# Editing an antibody against a DUF1488 family protein

How can one antibody surface accommodate greasy side chains, polar backbone and charges of both signs? This site on a DUF1488 family protein from Variovorax posed that problem, with hydrophobic strand residues lying alongside arginines and aspartates. All structures and outcomes here were computed predictions, not laboratory measurements.

Target sequence: MDFEGIYCFDTAAVRFAIYPDGHDGARIIGQISEETLHDVFGTRDLGDRLLETCKAHFDAIGAAALKRYRTDPNQPIVLTVDDFSQRLSPRSGGSQTAPQATPLAA

Starting antibody Fv: VH: QITLKESGPTLVKPTQTLTLTCTFSGFSLSKGWNGVSWIRQPPGKALEWLASIYFQDDKRNNPSLKSRLTVTKDTSKNQVVLTMTNMDPVDTATYYCARIDLGRSIYSRMDVWGQGTLVTVSS VL: DIQMTQSPSSLSTSVGDRVTITCRASQGISKSLAWYQQKPGKAPKLLIYAASTLQSGVASRFSGSGSGTDFTFTISSLQPEDVATYFCQQNYGPPWTFGQGTKLEIK

This is the structural model for those sequences.
Amino acid sequence: MDFEGIYCFDTAAVRFAIYPDGHDGARIIGQISEETLHDVFGTRDLGDRLLETCKAHFDAIGAAALKRYRTDPNQPIVLTVDDFSQRLSPRSGGSQTAPQATPLAA
Amino acid sequence: QITLKESGPTLVKPTQTLTLTCTFSGFSLSKGWNGVSWIRQPPGKALEWLASIYFQDDKRNNPSLKSRLTVTKDTSKNQVVLTMTNMDPVDTATYYCARIDLGRSIYSRMDVWGQGTLVTVSS
Amino acid sequence: DIQMTQSPSSLSTSVGDRVTITCRASQGISKSLAWYQQKPGKAPKLLIYAASTLQSGVASRFSGSGSGTDFTFTISSLQPEDVATYFCQQNYGPPWTFGQGTKLEIK
Repeated sequence: MDFEGIYCFDTAAVRFAIYPDGHDGARIIGQISEETLHDVFGTRDLGDRLLETCKAHFDAIGAAALKRYRTDPNQPIVLTVDDFSQRLSPRSGGSQTAPQATPLAA
Repeated sequence: QITLKESGPTLVKPTQTLTLTCTFSGFSLSKGWNGVSWIRQPPGKALEWLASIYFQDDKRNNPSLKSRLTVTKDTSKNQVVLTMTNMDPVDTATYYCARIDLGRSIYSRMDVWGQGTLVTVSS
Repeated sequence: DIQMTQSPSSLSTSVGDRVTITCRASQGISKSLAWYQQKPGKAPKLLIYAASTLQSGVASRFSGSGSGTDFTFTISSLQPEDVATYFCQQNYGPPWTFGQGTKLEIK
């Protein structure tokens, strides 16, 4: 998937765009914090290096954002760890080896 | 139609605490991709960012002024309040609040500004 | 802190002339740069955000370009109402910082 996003140091988060109805349709903005990216995907990257993490996992990130959008299109989309829990992996930084979250693309 | 207006005292004595209120309309800090920034401009000098507050209780203060600044919001009144302690004559400036738009682009922008209020710090 | 350096600090030119103002960031800021116009006694007015995106309702003679550290603001044909001070501003990382401004005058 094509990734369109920037890292925002003021909120310590990546802001990204999705296009639920294609690029001729609405552009929808989502946000995922540095902490959430670390907890879900196990990266140690900081700052704008997190854009590579987002590119690598954008199928999963985009799918989570789309699910939020379909649930409530009027709310800002701010992804948290809970948006990825359906892929159930052991909690990051815990006592077990945790698999990385995987893209939802077939 | 988005508008913002700064209100508060125009004259403050050294060491006093300044409290400014930004009252806005046409957007919400509870239901949309919005924030509010405080910015000041000493006469004839560059703009200086002071603080921002966002729709989700996130806040940022300028580190050079961090211990002096408090920013709070009252989303039901469409207000943001800046408190700045221990005022000094060098803090004499026009103080602005501005809307941060986070919803039109991945890049944020301060697209609507209040008219500003001049605060003079003098004995 | 990311320092923003504008050039020139002042400029005097004629109606109809092309005006170019530059802004340099002390580190890479991608496209997280805005340009503002400020007239005496007034609040800044956003002209351009994301380095090159024209703000709604802003005249098309204003434009911006650049990415990384070097940015350019252009007025293609100066009009009398364009007499103002122009500022760049980065919103890449806190503290958000502004250039010192460029005062534009008409000869």

Antibody residues are marked heavy or light and numbered sequentially along each chain, not by an antibody scheme. Each variant was made from, and compared with, the best design so far, called the template.

## 1. Heavy G32L, heavy W33L, light G93Y

In CDR-H1, heavy W33 lay against target I29, G30, Q31, P76 and I77, while heavy G32 grazed target P76. Light G93, in CDR-L3, grazed target F9.

The variant ranked far worse and could not be placed reliably. Losing the broad tryptophan ring was a plausible cause, though either glycine replacement could have contributed.

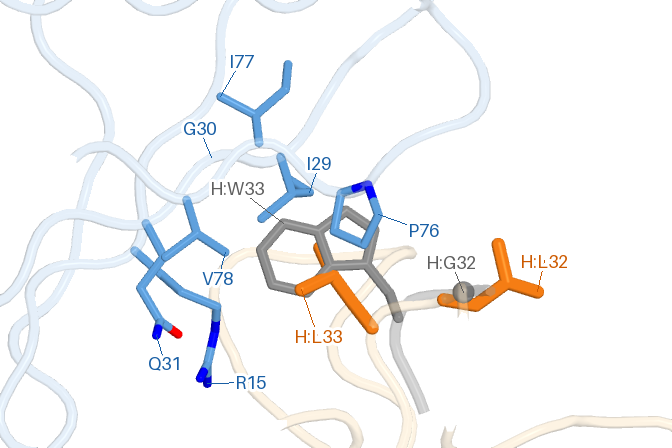
Heavy W33L and G32L near target I29, Q31 and P76, with old side chains gray, new ones orange and target residues blue. Each close-up shows one of several predicted models, with close polar atoms joined by dashes; some don't hold up in repeat predictions, and the text doesn't count them.

## 2. Heavy L102E, heavy R104W, light P94K

In CDR-H3, the backbones of heavy L102 and R104 hydrogen-bonded to target R15 and R27, respectively. Light P94 rested on target F9 and D10.

These edits were computed to be strongly unfavorable. Heavy E102 and light K94 formed salt bridges with target R15 and D10, but heavy Y54 lost its bond to that aspartate, and heavy F55 and Q56 left target V78. The new charge pairs apparently could not offset the losses.

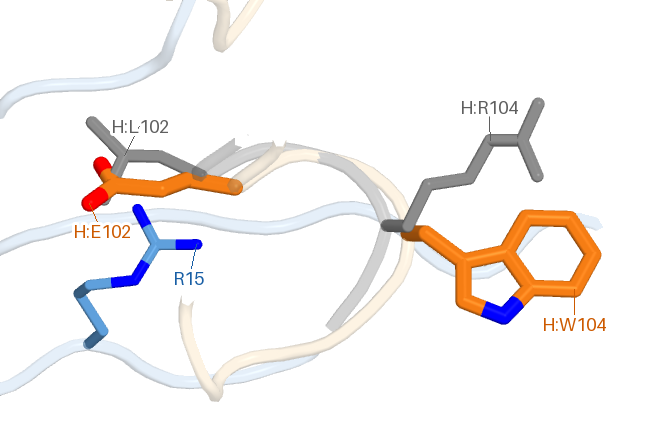
Heavy L102E and R104W beside target R15.

## 3. Heavy Q56F, heavy R60F, heavy L102N

In CDR-H2, heavy Q56 touched target V78, and heavy R60 hydrogen-bonded to the backbone of target F9 and D10. Heavy L102 leaned on target R15.

Predicted binding was severely impaired, and no dependable pose emerged. Phenylalanine cannot supply arginine's hydrogen bonds, which may have been part of the cost.

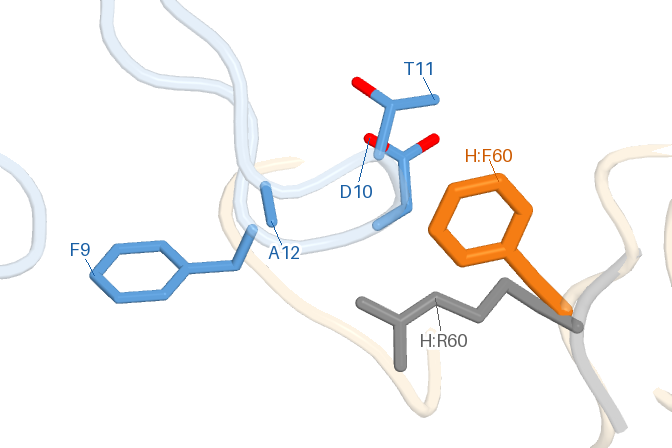
Heavy R60F near target F9 and D10, overlaid on the template's pose.

## 4. Heavy R104S

Heavy R104 had bonded to target R27 through its own backbone.

The variant ranked better and became the template. Serine kept that bond, so the contacts did not explain the gain. Removing a long, positive side chain from the vicinity of target arginines may have helped.

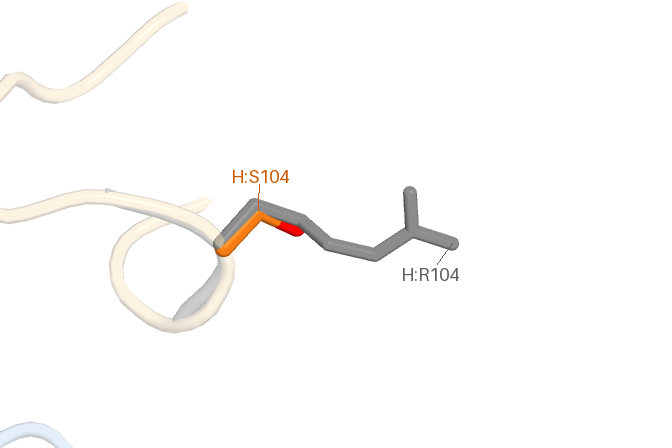
Heavy R104S, with no target residue near enough to draw.

## 5. Heavy G32L, heavy Y54R, heavy Y107F

Heavy G32 skimmed target P76, heavy Y54 hydrogen-bonded to target D10, and heavy Y107 covered target I6.

The combination ranked far worse. Heavy L32 reached target N74, heavy R54 formed a salt bridge with target D10, and heavy F107 stayed on target I6. However, heavy Q56, heavy R60 and light Y92 each lost a contact, suggesting that the additions disturbed the wider fit.

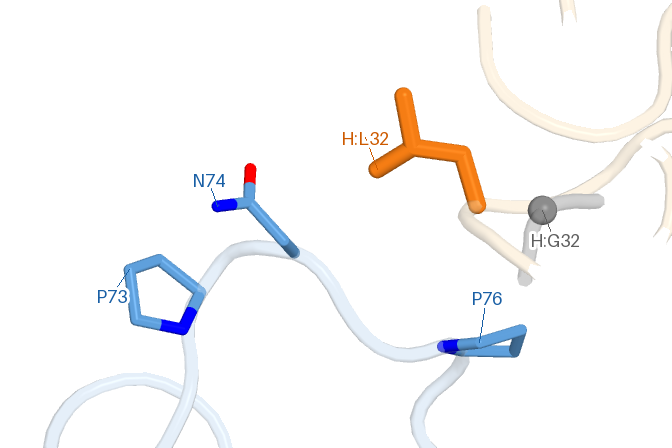
Heavy G32L beside target P73, N74 and P76.

## 6. Heavy Q56F, heavy L102N, light G93R

Heavy Q56 met target V78, heavy L102 bonded to target R15, and light G93 brushed target F9.

The computed effect was highly unfavorable. Light R93 settled against target F9, but heavy F56 found no stable partner, and heavy N102 and S105 lacked the backbone bonds to target R15. Loosening that network was one likely cost.

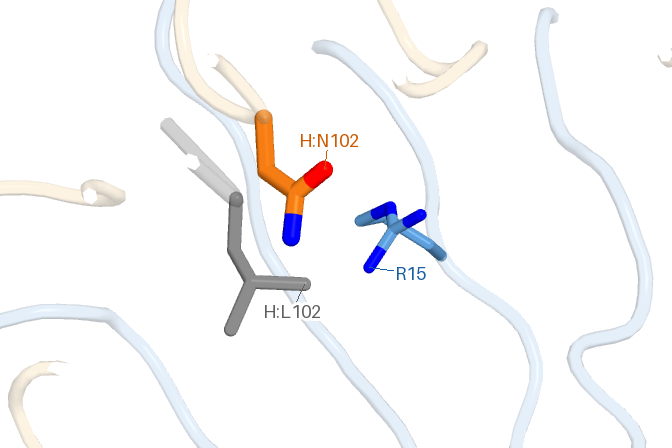
Heavy L102N next to target R15.

## 7. Heavy Y107N

The ring of heavy Y107, in CDR-H3, had rested on target I6.

This single edit was predicted to impair binding greatly. Asparagine hardly reached the isoleucine, and heavy S104 lost its bond to target R27 as other contacts shifted. A small polar amide probably could not replace the ring's hydrophobic surface.

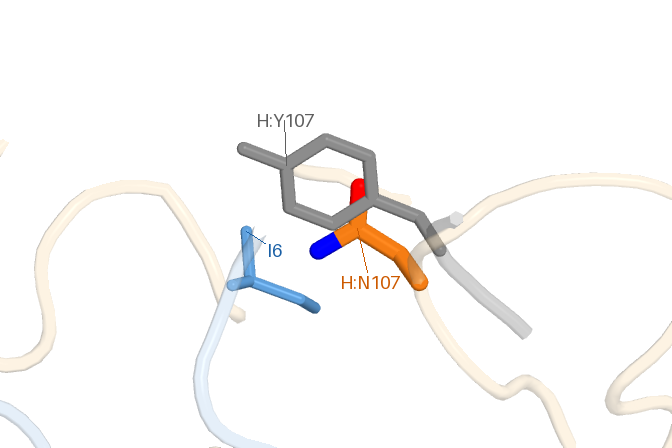
Heavy Y107N beside target I6.

## 8. Heavy L102M, heavy S105N, light P94R

Heavy L102 and S105 made backbone bonds to target R15, while light P94 contacted target F9 and D10.

The variant ranked about the same, so the template stayed. Both bonds survived, plausibly because they required no particular side-chain group. Light R94 only grazed target D10, and heavy Y54 and Q56 lost contacts without an evident net penalty.

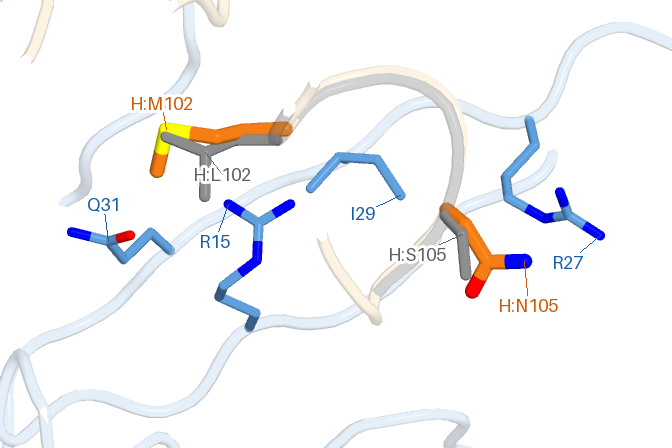
Heavy L102M and S105N near target R15, R27, I29 and Q31.

## 9. Heavy S104D, heavy S105I, heavy I106R

Heavy S104 and S105 bonded to target R27 and R15, respectively. Heavy I106 nestled against the strand residues E4, G5, I6 and F16 of the target.

This set ranked worse. Heavy I105 took over part of that patch, heavy R106 sat near the like-charged target R27, and heavy Y107 left target I6. Repulsion and a rearranged loop may have outweighed the new packing.

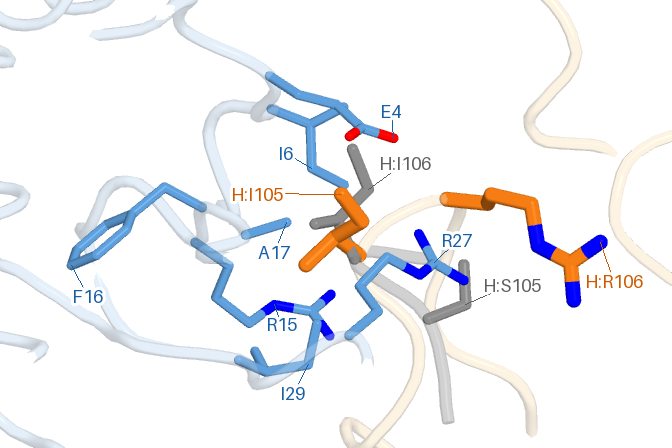
Heavy S105I and I106R among target E4, R15, F16 and R27.

## 10. Heavy I106P, light Y92N, light P94D

Heavy I106 occupied the strand patch. Light Y92 and P94 both touched target F9, and also engaged target D48 and D10, respectively.

The edits were computed to be very unfavorable. Heavy P106 retained much of the packing, but light N92 scarcely met target F9 and light D94 had no lasting contact. The damage plausibly came from uncovering that phenylalanine and placing an acid near target D10.

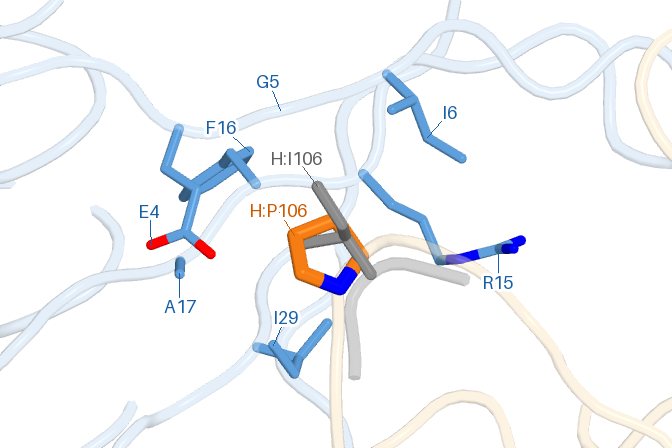
Heavy I106P against target E4, G5, F16 and I29.

## 11. Heavy L102E, heavy I106V, light G93R

Heavy L102 lay on target R15, heavy I106 filled the strand patch, and light G93 barely reached target F9.

Predicted binding improved, and all three edits entered the template. Heavy E102 kept its contacts, heavy V106 fitted against target I6, R15 and F16, and light R93 lay along target F9. Elsewhere, heavy G32 bonded to target N74, and target D10 gained light W96 but lost its bond to heavy Y54. Better charge matching or packing may have helped, but no edit was isolated.

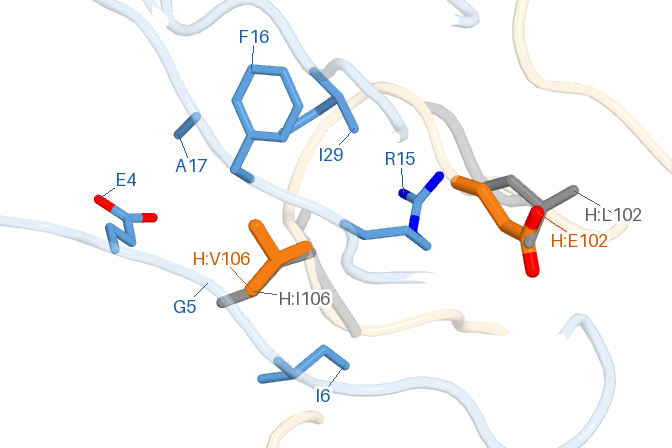
Heavy I106V and L102E near target I6, R15 and F16.

## 12. Heavy G32Y, heavy W33Q, heavy V106K

Heavy G32 shared a backbone bond with target N74. Heavy W33 spanned the surface around target I29 and P76, and heavy V106 held the strand patch.

The variant ranked far worse, with no trustworthy pose. Replacing two hydrophobic anchors with polar or charged side chains probably removed essential packing.

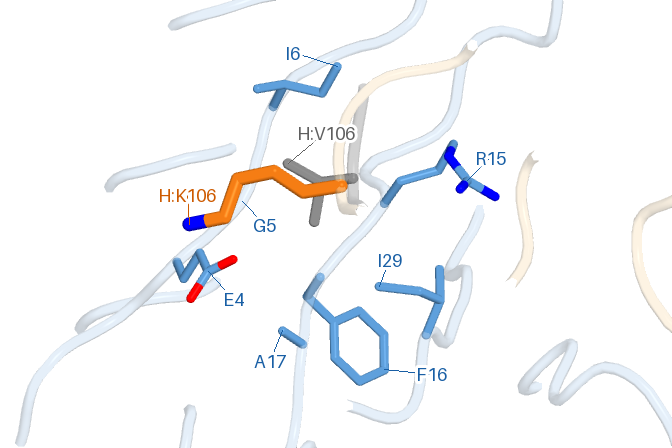
Heavy V106K near target I6, R15 and F16, overlaid on the template's pose.

## 13. Heavy S105T, heavy Y107L, light P94R

Heavy S105 bonded to target R15, heavy Y107 covered target I6, and light P94 touched target D10.

The prediction was sharply unfavorable and left the placement uncertain. Loss of the aromatic ring was a reasonable suspect, given variant 7, though the accompanying edits could also have mattered.

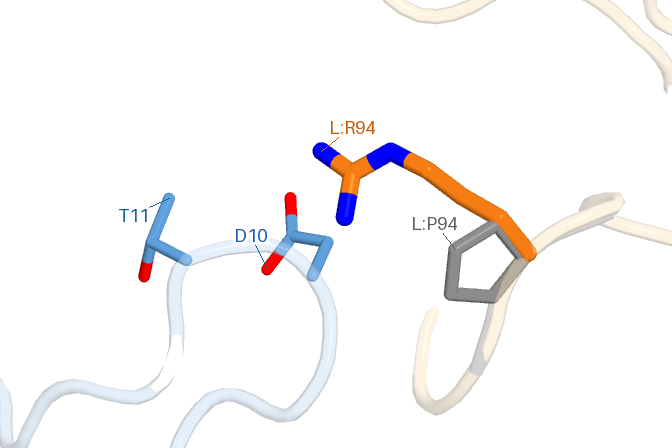
Light P94R near target D10 and T11, overlaid on the template's pose.

## 14. Heavy Q56D

In this template, heavy Q56 made only glancing contact with target V78.

The variant ranked far worse and yielded no reliable pose. Such a marginal contact did not explain so large a drop.

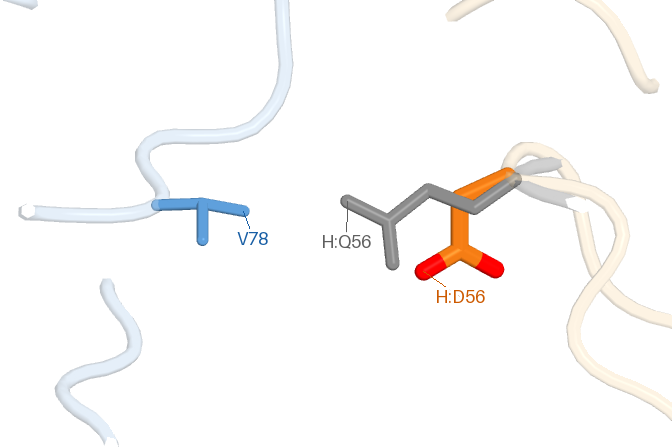
Heavy Q56D beside target V78, overlaid on the template's pose.

## 15. Heavy Q56D, heavy D58K, light P94G

Heavy Q56 and D58, both in CDR-H2, grazed target V78 and T11, respectively. Light P94 rested on target D10.

The variant ranked better and became the template. Heavy K58 packed against target T11, the backbone of light G94 bonded to target D10, and heavy D56 had no steady partner. Heavy G32, heavy E102 and light W96 each lost a contact.

Because heavy Q56D alone was unfavorable, one or both companions apparently compensated. Lysine may have balanced the added negative charge, while glycine offered a backbone NH that proline lacks.

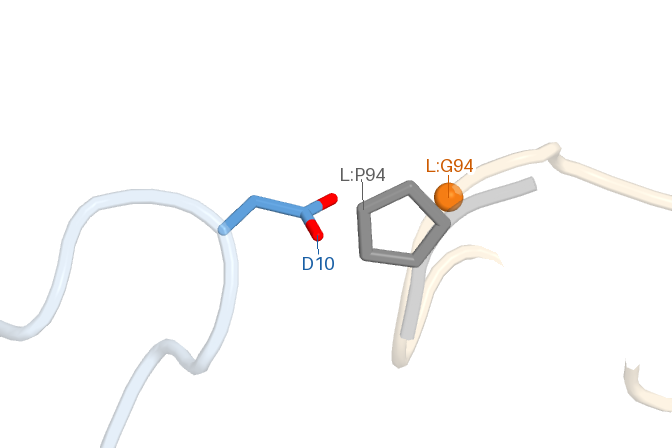
Light P94G beside target D10.

## What this target wants from a binder

Variant 15 was the best design overall, ranking far better than the start with a confidently predicted interface. It carried heavy Q56D, D58K, L102E, R104S and I106V, plus light G93R and P94G.

Final sequence: VH: QITLKESGPTLVKPTQTLTLTCTFSGFSLSKGWNGVSWIRQPPGKALEWLASIYFDDKKRNNPSLKSRLTVTKDTSKNQVVLTMTNMDPVDTATYYCARIDEGSSVYSRMDVWGQGTLVTVSS VL: DIQMTQSPSSLSTSVGDRVTITCRASQGISKSLAWYQQKPGKAPKLLIYAASTLQSGVASRFSGSGSGTDFTFTISSLQPEDVATYFCQQNYRGPWTFGQGTKLEIK

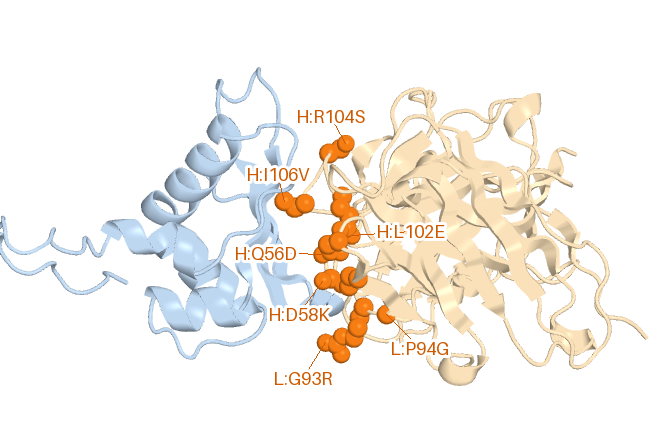
The final complex, with the target pale blue, the binder pale orange and side chains that differ from the start as orange spheres.

The predictions favored tryptophan at heavy 33 over target I29 and P76, a compact hydrophobic residue at heavy 106, and tyrosine at heavy 107 over target I6. They favored CDR-H3 backbone bonds to target R15 and R27, with serine preferred to arginine at heavy 104. Around target F9, D10 and T11, the preferred arrangement combined aromatic light Y92, small light G94, and the long, positive side chains of light R93, heavy K58 and heavy R60.

The predictions argued against shrinking the aromatic anchors, putting positive charge at heavy 106, introducing heavy D56 alone, or gaining salt bridges at the expense of existing contacts. Most of these preferences came from grouped edits, so they applied most securely in combination.